# Editing an antibody Fv against a GerMN domain-containing protein

The target is a GerMN domain-containing protein: MKTLDEQFTLYVEELVLGPMEPGLKPLFNRGTRILRSFVRGKDAYIDLSSEALLPEAGIPDFPTARDIFKKNVCTNFRNIAKIYLYIEGVEVFGGDAPRNAQVQTEKR

The starting Fv, numbered sequentially along each chain, is: VH: EVKLVESGGGLVAPGGSLKLSCAASGFTFSDYAMSWVRQTPEKRLEWVAYIFRAGDFIYYPDTVKGRFTISRDNAKNTLYLQMSSLKSEDTAIYYCIRWEMFDSYWGQGTTLTVSS VL: DVLMTQTPLSLPVSLGDQASISCRSSQTRTEYGQPIRVEWYLQKPGQSPKLLIYRNSERASGVPDRFSGSGSGTDFTLKISRVEAEDLGVYYCFQRQLGQSTFGGGTKLEIK

Backbone model:
């Protein structure tokens, strides 16, 4: 029997990387990797590589993908009350990700 | 054992330039985002720069944007901070940091003094 | 930017006392709409800062349970239930976000 962490990691890998089955699509940019994932008590923690921030045709924008991800995890893991998503060790929630310093930002 | 060793600090005149290095060992350097944080003589801590694993995303506060450049060489396990147009308020101990979700590993620091 | 204001700046105590350190953010949310979440660090003399608390209230690995963090919105607190000699040093609160990471000004915990 797989541990809760192992079950969670396998599930998250399918959401992030996409299933091997033809016609199904991943939730994040295909270059995205899971840097760490685990469960502590009722809280789940996932750290994704920076590729999760990159746009790709046919997948949702990051805020939408994040919200779908959180909903799916909570639906499939009854013991999880909260999901904490990180990009390269920095926690992300609502709103857009801050713009990368290597890219000129438009004045607003 | 995670080890971060900063070097390259020294005395520089205002307007000058200096490049700091941080040698990393005891972990797979290319798997981690890295950062620089400085501590002023008044003991204030100030975040200076953040760089993702591949070097593809970089962030700075406004106080150093345009003057400082963080970079990394994953083949050499080394983090860099190139500093230019230095001001007296840049005088500080500069720490190299490996960030994680629930932890941070800090080096010993290297001291930059900007003085005439 | 989010300003983090720590009080007090100096906190003299006797060993065994309870200590309480306050950190207040200038905003309830970042410019990207995210709630402020606080880390607490202790810097002992001659050492680099070490993490005590992350995400307002979670103790880092190896941190004794006499340390507790609390708060939300703009008001955050670190408490030490019984101060020991090893707890002396300077405490910093910190909010860590992409492009907007800021420290509080520090609180020196010292013997009366």
């Amino acid at each position: 029997m797989k541990t809760l962490d192992e079950q969670f990691t396998l599930y998250v890998e399918e959401l992030v990387l996409g299933p091997m089955e033809p016609g199904l699509k991943p939730l994040f940019n295909r270059g995205t990797r899971i840097l760490r994932s685990f469960v502590r008590g009722k809280d789940a923690y996932i750290d994704l590589s920076s590729e999760a921030l990159l746009p790709e045709a046919g997948i949702p924008d990051f805020p939408t993908a994040r919200d779908i991800f959180k909903k799916n995890v909570c639906t499939n893991f009854r013991n999880i009350a909260k999901i904490y998503l990180y990009i390269e060790g920095v926690e992300v929630f609502g709103g857009d990700a801050p713009r990368n310093a290597q890219v000129q930002t438009e004045k607003r | 054992e995670v080890k971060l060793v900063e070097s390259g600090g020294g005395l520089v005149a205002p307007g000058g330039s200096l490049k700091l290095s941080c040698a990393a060992s005891g972990f797979t350097f290319s798997d981690y985002a890295m950062s620089w944080v400085r501590q002023t003589p008044e003991k204030r801590l100030e975040w200076v720069a953040y760089i993702f694993r591949a070097g593809d995303f970089i962030y700075y506060p406004d106080t150093v944007k345009g003057r400082f450049t963080i970079s990394r060489d994953n083949a050499k396990n080394t983090l860099y901070l190139q500093m230019s147009s230095l001001k007296s308020e840049d005088t500080a101990i500069y720490y190299c940091i490996r960030w994680e979700m629930f932890d941070s590993y800090w080096g010993q620091g290297t001291t930059l003094t900007v003085s005439s | 930017d989010v300003l983090m204001t720590q009080t007090p700046l100096s906190l003299p105590v006797s060993l065994g006392d309870q200590a309480s350190i306050s950190c207040r953010s200038s905003q309830t949310r970042t410019e990207y709409g995210q709630p402020i979440r606080v880390e607490w660090y202790l810097q002992k003399p001659g050492q680099s800062p070490k993490l005590l608390i992350y995400r307002n209230s979670e103790r880092a690995s190896g941190v004794p349970d006499r340390f507790s963090g609390s708060g939300s919105g703009t008001d955050f607190t670190l408490k030490i239930s019984r101060v020991e000699a090893e707890d002396l040093g300077v405490y910093y609160c910190f909010q860590r976000q992409l492009g907007q990471s800021t420290f509080g000004g520090g609180t020196k915990l010292e013997i009366k």

Every structure and every effect on binding described here comes from computation, not experiment.

## Step 1. H:Ala54

The edit is H:Ala54 to Lys, in CDR-H2 (H: and L: mark the binder's heavy and light chains; target residues have no prefix). The starting design cannot be placed reliably on the target, so the alanine's contacts are unknown.

With lysine in place, the target is predicted to be engaged better than by the starting design. H:Lys54 forms a salt bridge with Glu51, on a target helix. Its length and positive charge probably supply an anchor that a methyl group cannot. This variant becomes the template, the best design so far, on which further edits are made.

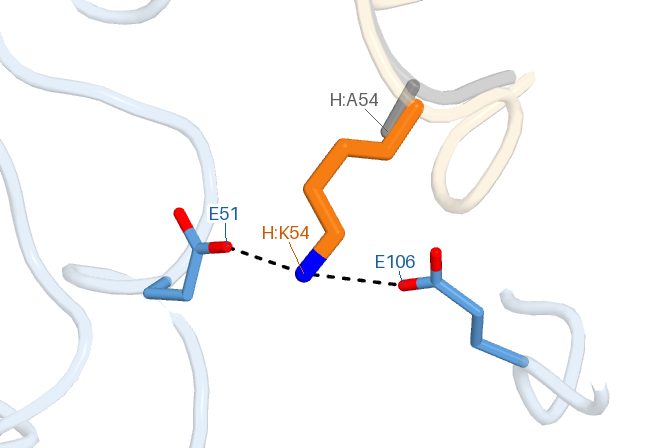
H:Ala54 to Lys beside Glu51 and Glu106, with the old side chain gray, the new one orange and target residues blue. Here and below, any dashes link polar atoms that lie close in one sampled model; the text goes by what most predictions agree on, which may be fewer bonds.

## Step 2. H:Arg53, H:Glu100 and H:Phe102

H:Arg53 to Lys in CDR-H2 accompanies H:Glu100 to His and H:Phe102 to Thr in CDR-H3. The arginine lies against Leu35, near the like charge of Arg33, and holds Glu88 by a salt bridge and a backbone hydrogen bond. The glutamate pairs with Arg36, and the phenylalanine rests on Phe38 and Tyr45.

Modelled with the target, this variant is seemingly a far weaker binder, and the template stays. No dependable pose emerges. Losing aromatic packing against the target's strands is one plausible cause, but the edits cannot be judged separately.

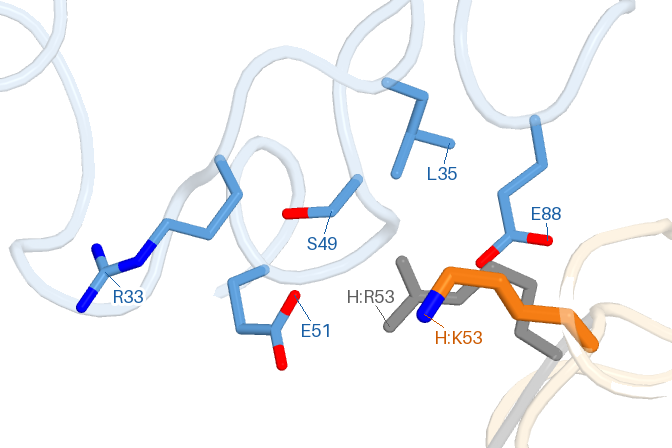
H:Arg53 to Lys, with Arg33, Leu35, Glu51 and Glu88 of the target.

## Step 3. H:Asp31, H:Met101 and L:Arg37

The edits are H:Asp31 to Gln, H:Met101 to Tyr and L:Arg37 to His. The aspartate, in CDR-H1, has no lasting contact. The CDR-H3 methionine nestles among Arg36, Phe38, Asp47 and Tyr86, while the CDR-L1 arginine touches Tyr84 and forms a salt bridge with Glu91.

With these edits, the predicted hold on the target is essentially unchanged, and the template is kept. H:Tyr101 retains the methionine's neighbours and adds a hydrogen bond to Asp47. L:His37 offers Glu91 only a hydrogen bond, and L:Arg55 loses its bond to Tyr86. Gains and losses may cancel.

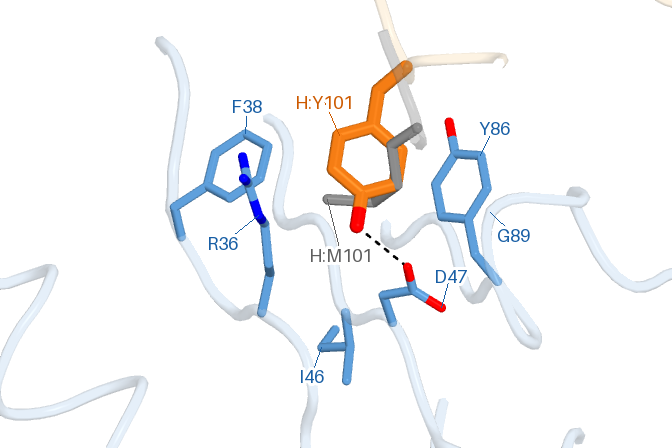
H:Met101 to Tyr among Arg36, Phe38, Asp47 and Tyr86.

## Step 4. L:Gln100

L:Gln100 to Asn shortens a CDR-L3 side chain that only grazes Arg99.

If this edit is introduced, binding is expected to stay about the same, so it is not carried forward. The asparagine finds no steady partner, which suggests that the glancing contact contributes little.

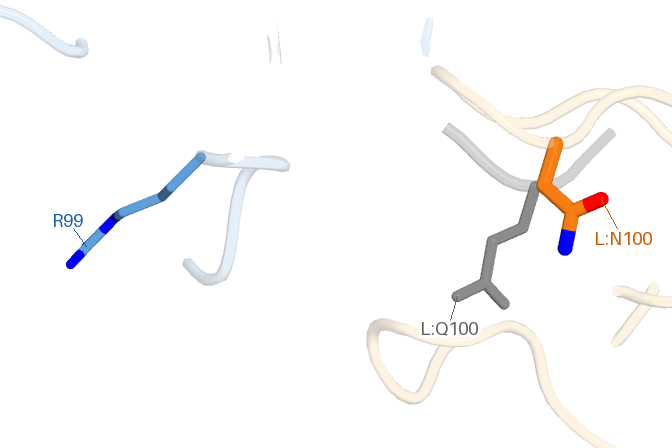
L:Gln100 to Asn, shown with the target's Arg99.

## Step 5. H:Tyr32, H:Ala33, H:Phe102 and L:Arg55

This step combines H:Tyr32 to Phe, H:Ala33 to Gln, H:Phe102 to Tyr and L:Arg55 to Lys. In CDR-H1, the tyrosine has no persistent contact and the alanine sits against Glu88. H:Phe102 meets Phe38 and Tyr45. The arginine, in CDR-L2, lies along Tyr45, hydrogen-bonds to Tyr86 and pairs with Glu91.

With all four in place, the target is predicted to be engaged worse than by the template, which stands. The complex has no trustworthy geometry. Lysine may fail to reproduce arginine's branched bonding, or glutamine may crowd Glu88; neither possibility is isolated.

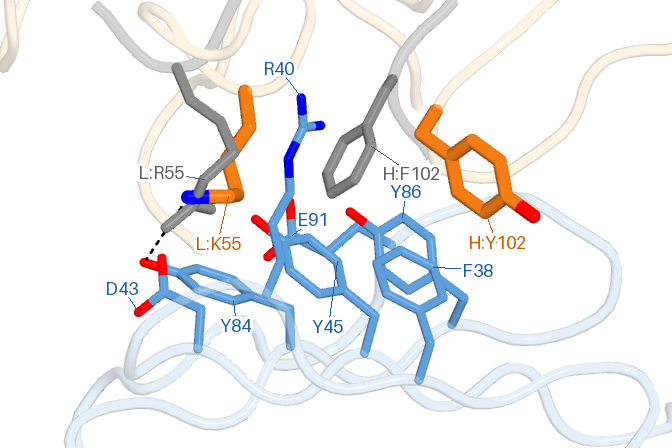
L:Arg55 to Lys and H:Phe102 to Tyr, with Phe38, Tyr45, Tyr86 and Glu91.

## Step 6. H:Tyr50, L:Tyr32 and L:Arg96

The edits are H:Tyr50 to Phe in CDR-H2, L:Tyr32 to Met in CDR-L1 and L:Arg96 to Pro in CDR-L3. H:Tyr50 touches Val90 and hydrogen-bonds to the Glu88 backbone. L:Tyr32 leans on Pro98, and L:Arg96 brushes Gly89.

In the modelled complex, this variant seems no different as a binder and is set aside. H:Phe50 keeps Val90 but, lacking a hydroxyl, loses the hydrogen bond. L:Met32 lies against Asp96 and Arg99, and the proline has no regular partner. L:Arg37 reaches Phe93, while L:Arg55 trades its hydrogen bond from Tyr86 to Tyr84. The contacts appear redistributed without net benefit.

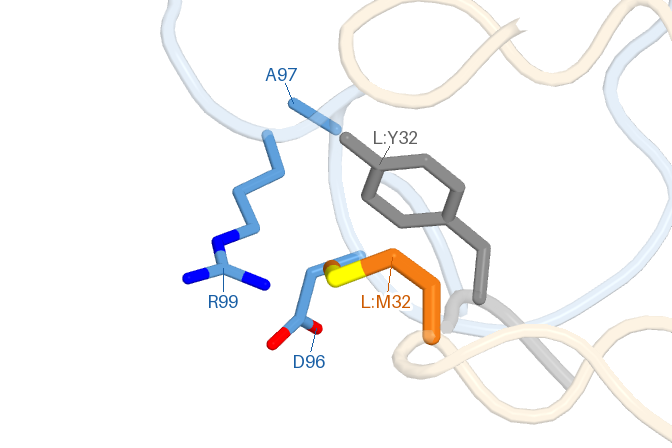
L:Tyr32 to Met near Asp96, Ala97 and Arg99, with the old binder laid onto the new pose.

## Step 7. H:Phe52 and L:Gln34

H:Phe52 to Ser and L:Gln34 to Ser both shrink a side chain. The CDR-H2 phenylalanine contacts Ser50, Leu53, Ile87 and Glu88; the CDR-L1 glutamine runs along Glu91, Val92 and Phe93.

With the two serines, the computed hold tightens, and both enter the template. H:Ser52 only skims Ser50 and Glu88, and L:Ser34 keeps just Glu91. However, new salt bridges join H:Asp31 to Arg33 and H:Arg53 to Glu51. Removing bulk may let neighbouring residues settle more favourably, though neither edit can claim the gain alone.

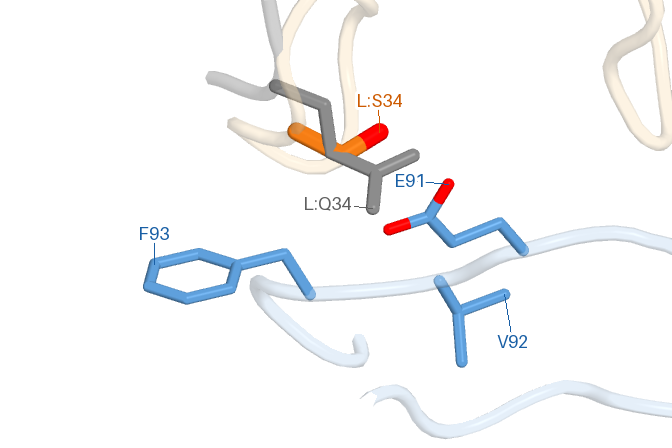
L:Gln34 to Ser alongside Glu91, Val92 and Phe93.

## Step 8. H:Ser52, H:Glu100, L:Ser34 and L:Tyr54

The edits are H:Ser52 to Arg, H:Glu100 to Phe, L:Ser34 to Asn and L:Tyr54 to Phe. The serines sit as just described, the glutamate now only brushes Gly89, and the framework tyrosine hydrogen-bonds to Arg40.

If these edits are introduced, binding is predicted to weaken greatly, and the template is unchanged. No well-defined pose remains to show why. Bulky replacements at H:Ser52 and H:Glu100 could obstruct the approach to the target, but this is conjecture.

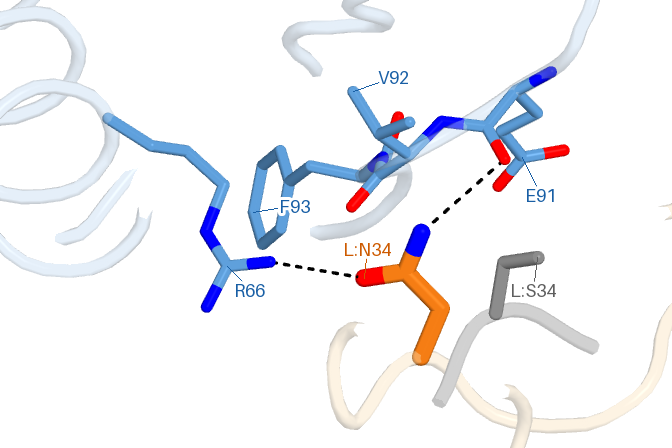
L:Ser34 to Asn, with Arg66, Glu91, Val92 and Phe93.

## Step 9. H:Arg53, H:Asp56 and L:Tyr32

H:Arg53 to Met and H:Asp56 to Asn, both in CDR-H2, come with L:Tyr32 to Phe. The arginine pairs with Glu51 and Glu88 but presses against Arg33. The aspartate hydrogen-bonds to Ser50 and, backbone to backbone, Gln104, while lying near the like charges of Glu51 and Glu88. The tyrosine touches Val92 and Pro98 and shares a backbone hydrogen bond with Gly94.

With these edits in place, the target is engaged better in the model, and the variant becomes the template. The pose shifts. H:Met53 rests on Leu35 and Glu88, preserving the backbone bond to the latter, and H:Asn56 hydrogen-bonds to Ser50 and Glu51. L:Phe32 meets Leu53, Phe62 and Val92, its backbone bonding to Arg66. Relief of charge repulsion and new hydrophobic packing may together outweigh the lost salt bridges.

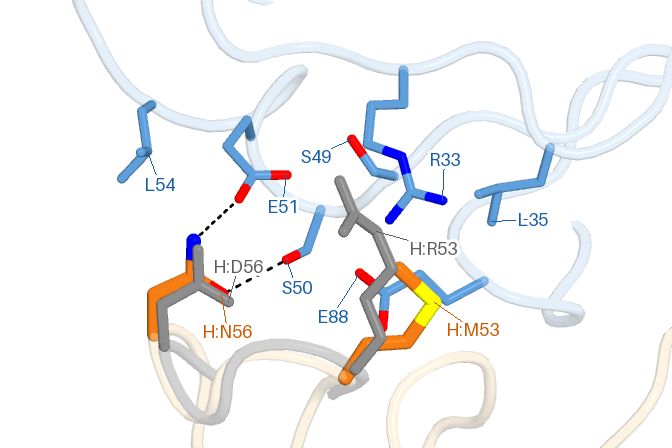
H:Arg53 to Met and H:Asp56 to Asn, with Arg33, Leu35, Ser50, Glu51 and Glu88.

## Step 10. H:Gly55, H:Phe57, H:Asp103 and L:Arg37

This step makes H:Gly55 to Ala, H:Phe57 to Leu, H:Asp103 to Asn and L:Arg37 to Lys. Neither the CDR-H2 glycine nor the CDR-H3 aspartate steadily touches the target. The phenylalanine, also in CDR-H2, covers Ser50, Leu53 and Leu54, and the arginine pairs with Glu91.

The modelled variant is seemingly a stronger binder, and all four edits are kept. H:Ala55 grazes Gln104, H:Leu57 retains only Ser50, H:Asn103 remains unengaged, and L:Lys37 preserves the salt bridge. These contacts do not explain the improvement.

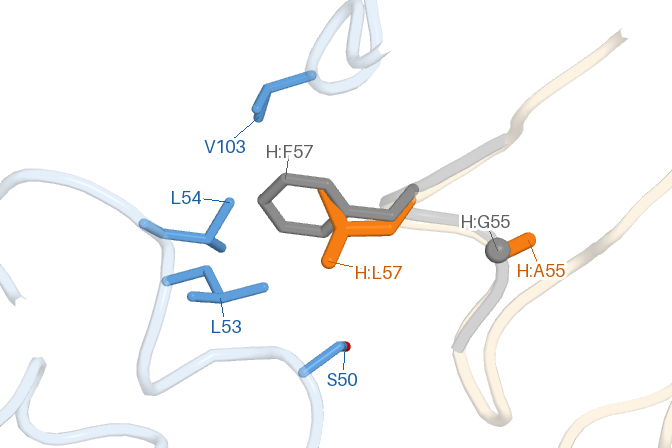
H:Phe57 to Leu and H:Gly55 to Ala near Ser50, Leu53, Leu54 and Val103, with the old binder laid onto the new pose.

## Step 11. L:Phe32

L:Phe32 to Tyr restores a hydroxyl to a ring that, in the current template, lies against Val92 and the stretch from Gly95 to Pro98.

With tyrosine, the predicted hold is about the same, and the template keeps phenylalanine. L:Tyr32 contacts Phe62 and Val92 and makes a backbone hydrogen bond to Arg66. The site apparently accepts either ring, hinting that the heavy-chain edits matter more in step 9.

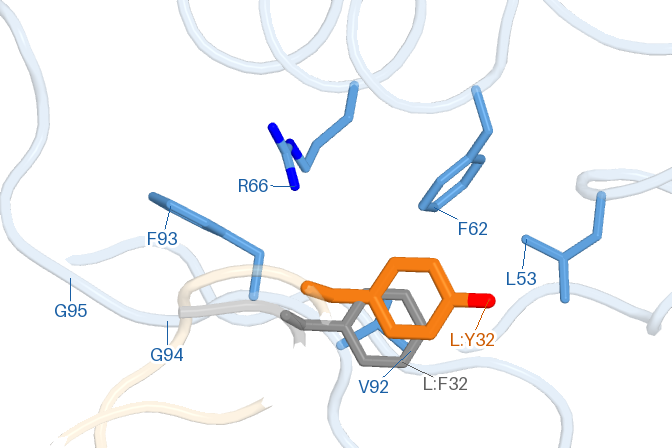
L:Phe32 to Tyr, with Leu53, Phe62, Arg66 and Val92.

## Step 12. H:Lys54, H:Asn56, L:Lys37 and L:Arg96

The edits are H:Lys54 to Gln, H:Asn56 to Lys, L:Lys37 to Arg and L:Arg96 to Phe. H:Lys54, although near Arg33, pairs with Glu51, and H:Asn56 bonds to Ser50 and Glu51. L:Lys37 pairs with Glu91, while L:Arg96 touches Val90 and hydrogen-bonds to the Gly89 backbone.

If this set is introduced, binding is expected to weaken sharply, so it is discarded. The binder has no reliable placement. Disturbing the polar network at Glu51 is a likely contributor, consistent with step 1, though the light-chain edits may share responsibility.

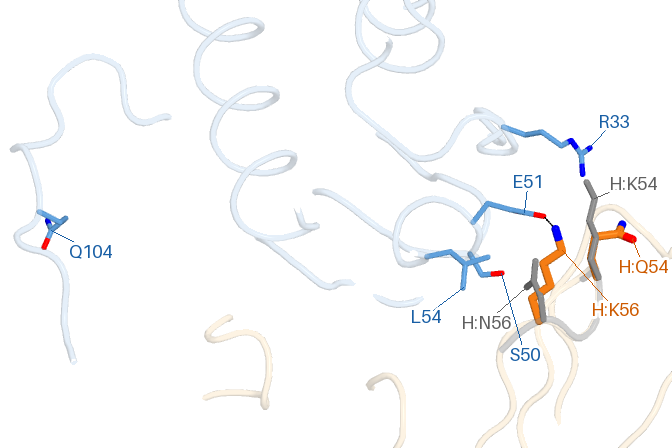
H:Asn56 to Lys and H:Lys54 to Gln, with Arg33, Ser50, Glu51 and Leu54.

## Step 13. H:Trp99, L:Tyr54 and L:Gln97

H:Trp99 to Leu in CDR-H3 is combined with L:Tyr54 to Phe in the framework and L:Gln97 to Ser in CDR-L3. The tryptophan has no sustained target contact; the tyrosine just reaches Arg40, and the glutamine Val90.

With these edits in place, predicted engagement is better than the template's, and all three are adopted. H:Leu99 and L:Phe54 have no steady target partners, L:Ser97 still skims Val90, and L:Leu98 loses touch with Ile87. Nothing in these contacts accounts for the gain, which might arise within the Fv itself.

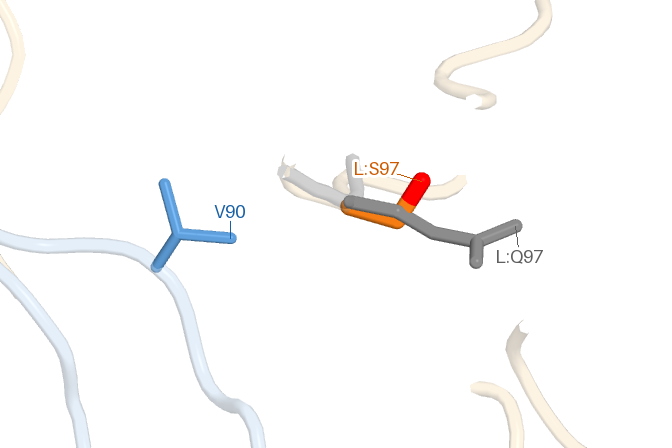
L:Gln97 to Ser beside Val90.

## Step 14. H:Ser52, H:Met53 and H:Glu100

The edits are H:Ser52 to His, H:Met53 to Tyr and H:Glu100 to Ser. The serine lightly touches Ser50 and Glu88, and the glutamate Gly89. The methionine lies against Leu35 and Glu88, with its backbone bonded to the latter.

With these edits, the computed hold loosens greatly, and the template stays. H:His52 hydrogen-bonds to Glu51 and Glu88, but H:Tyr53 meets Arg33 and Ser49 instead of the methionine's partners. The bonds from H:Asn56 to Ser50 and from L:Arg55 to Tyr86 also disappear. Larger CDR-H2 residues may displace better contacts than they create, although H:Ser100 cannot be excluded as a cause.

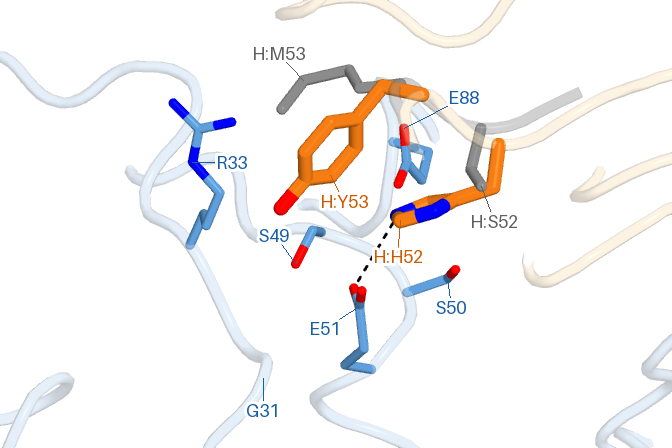
H:Met53 to Tyr and H:Ser52 to His near Arg33, Ser49, Glu51 and Glu88, with the old binder laid onto the new pose.

## Step 15. H:Ala33

H:Ala33 to Asn places an amide in CDR-H1 where a methyl group just reaches Glu88.

If asparagine is introduced, binding is predicted to weaken greatly, so alanine is retained. H:Asn33 presses against Glu88 and hydrogen-bonds to its side chain and backbone. Yet the pose shifts: although H:Phe102 gains Tyr86, H:Met53 loses Glu88 and H:Asn56 leaves Leu54. The asparagine probably takes Glu88 at the expense of CDR-H2. A need for a small residue here would also fit the glutamine variant of step 5.

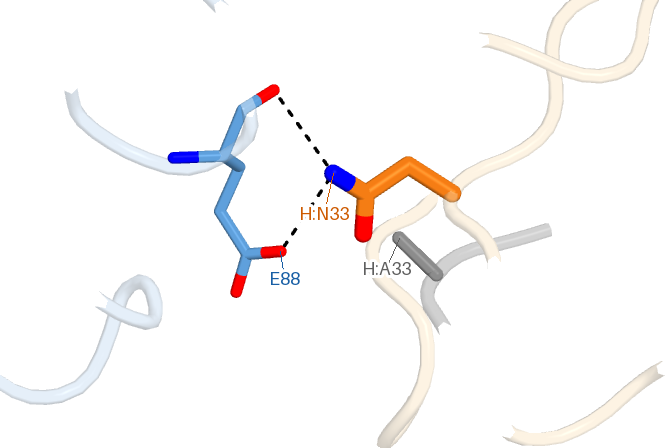
H:Ala33 to Asn beside Glu88.

## The resulting design and what the target favors

The best design is the template from step 13: VH: EVKLVESGGGLVAPGGSLKLSCAASGFTFSDYAMSWVRQTPEKRLEWVAYISMKANLIYYPDTVKGRFTISRDNAKNTLYLQMSSLKSEDTAIYYCIRLEMFNSYWGQGTTLTVSS VL: DVLMTQTPLSLPVSLGDQASISCRSSQTRTEFGSPIKVEWYLQKPGQSPKLLIFRNSERASGVPDRFSGSGSGTDFTLKISRVEAEDLGVYYCFQRSLGQSTFGGGTKLEIK

It carries the edits of steps 1, 7, 9, 10 and 13 and is predicted to bind far better than the starting Fv, with moderate confidence in the modelled interface.

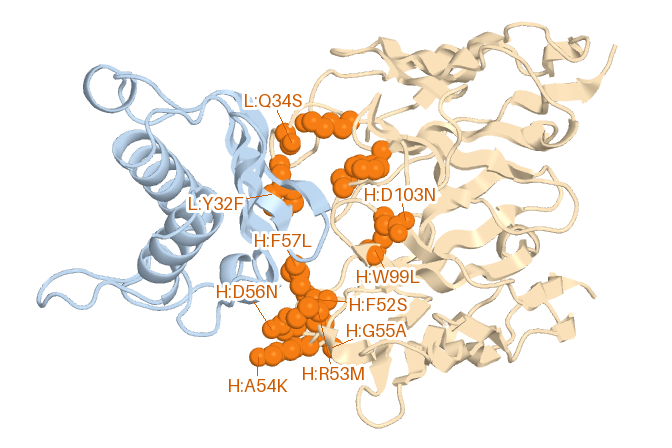
The whole final complex, with the target pale blue, the binder pale orange and side chains that differ from the start as orange spheres.

The predictions favor a CDR-H2 that complements Glu51 and Glu88: a cation at H:Lys54, a neutral hydrogen-bonding amide at H:Asn56, and a flexible, uncharged H:Met53 that reaches Leu35 while its backbone holds Glu88. Of these, only the lysine's benefit is shown by a lone edit. On the strand surface around Phe38 and Tyr45, they favor large hydrophobic side chains such as H:Met101 and H:Phe102.

In the light chain, the modelled interface uses positive charge at L:Lys37 and L:Arg55 for Glu91, with the arginine also bonding to Tyr45 and Tyr86, and negative charge at L:Glu58 for Arg40. L:Arg96 bonds to the Gly89 backbone, and the nonpolar L:Leu98 and L:Phe32 cover the patch formed by Val90, Val92 and Leu53.

The predictions also favor keeping H:Ala33 small, and probably H:Ser52 and L:Ser34 too. They argue against crowding Glu88, placing an acid beside the target's glutamates, or adding hydrogen bonds that dislodge neighbouring contacts.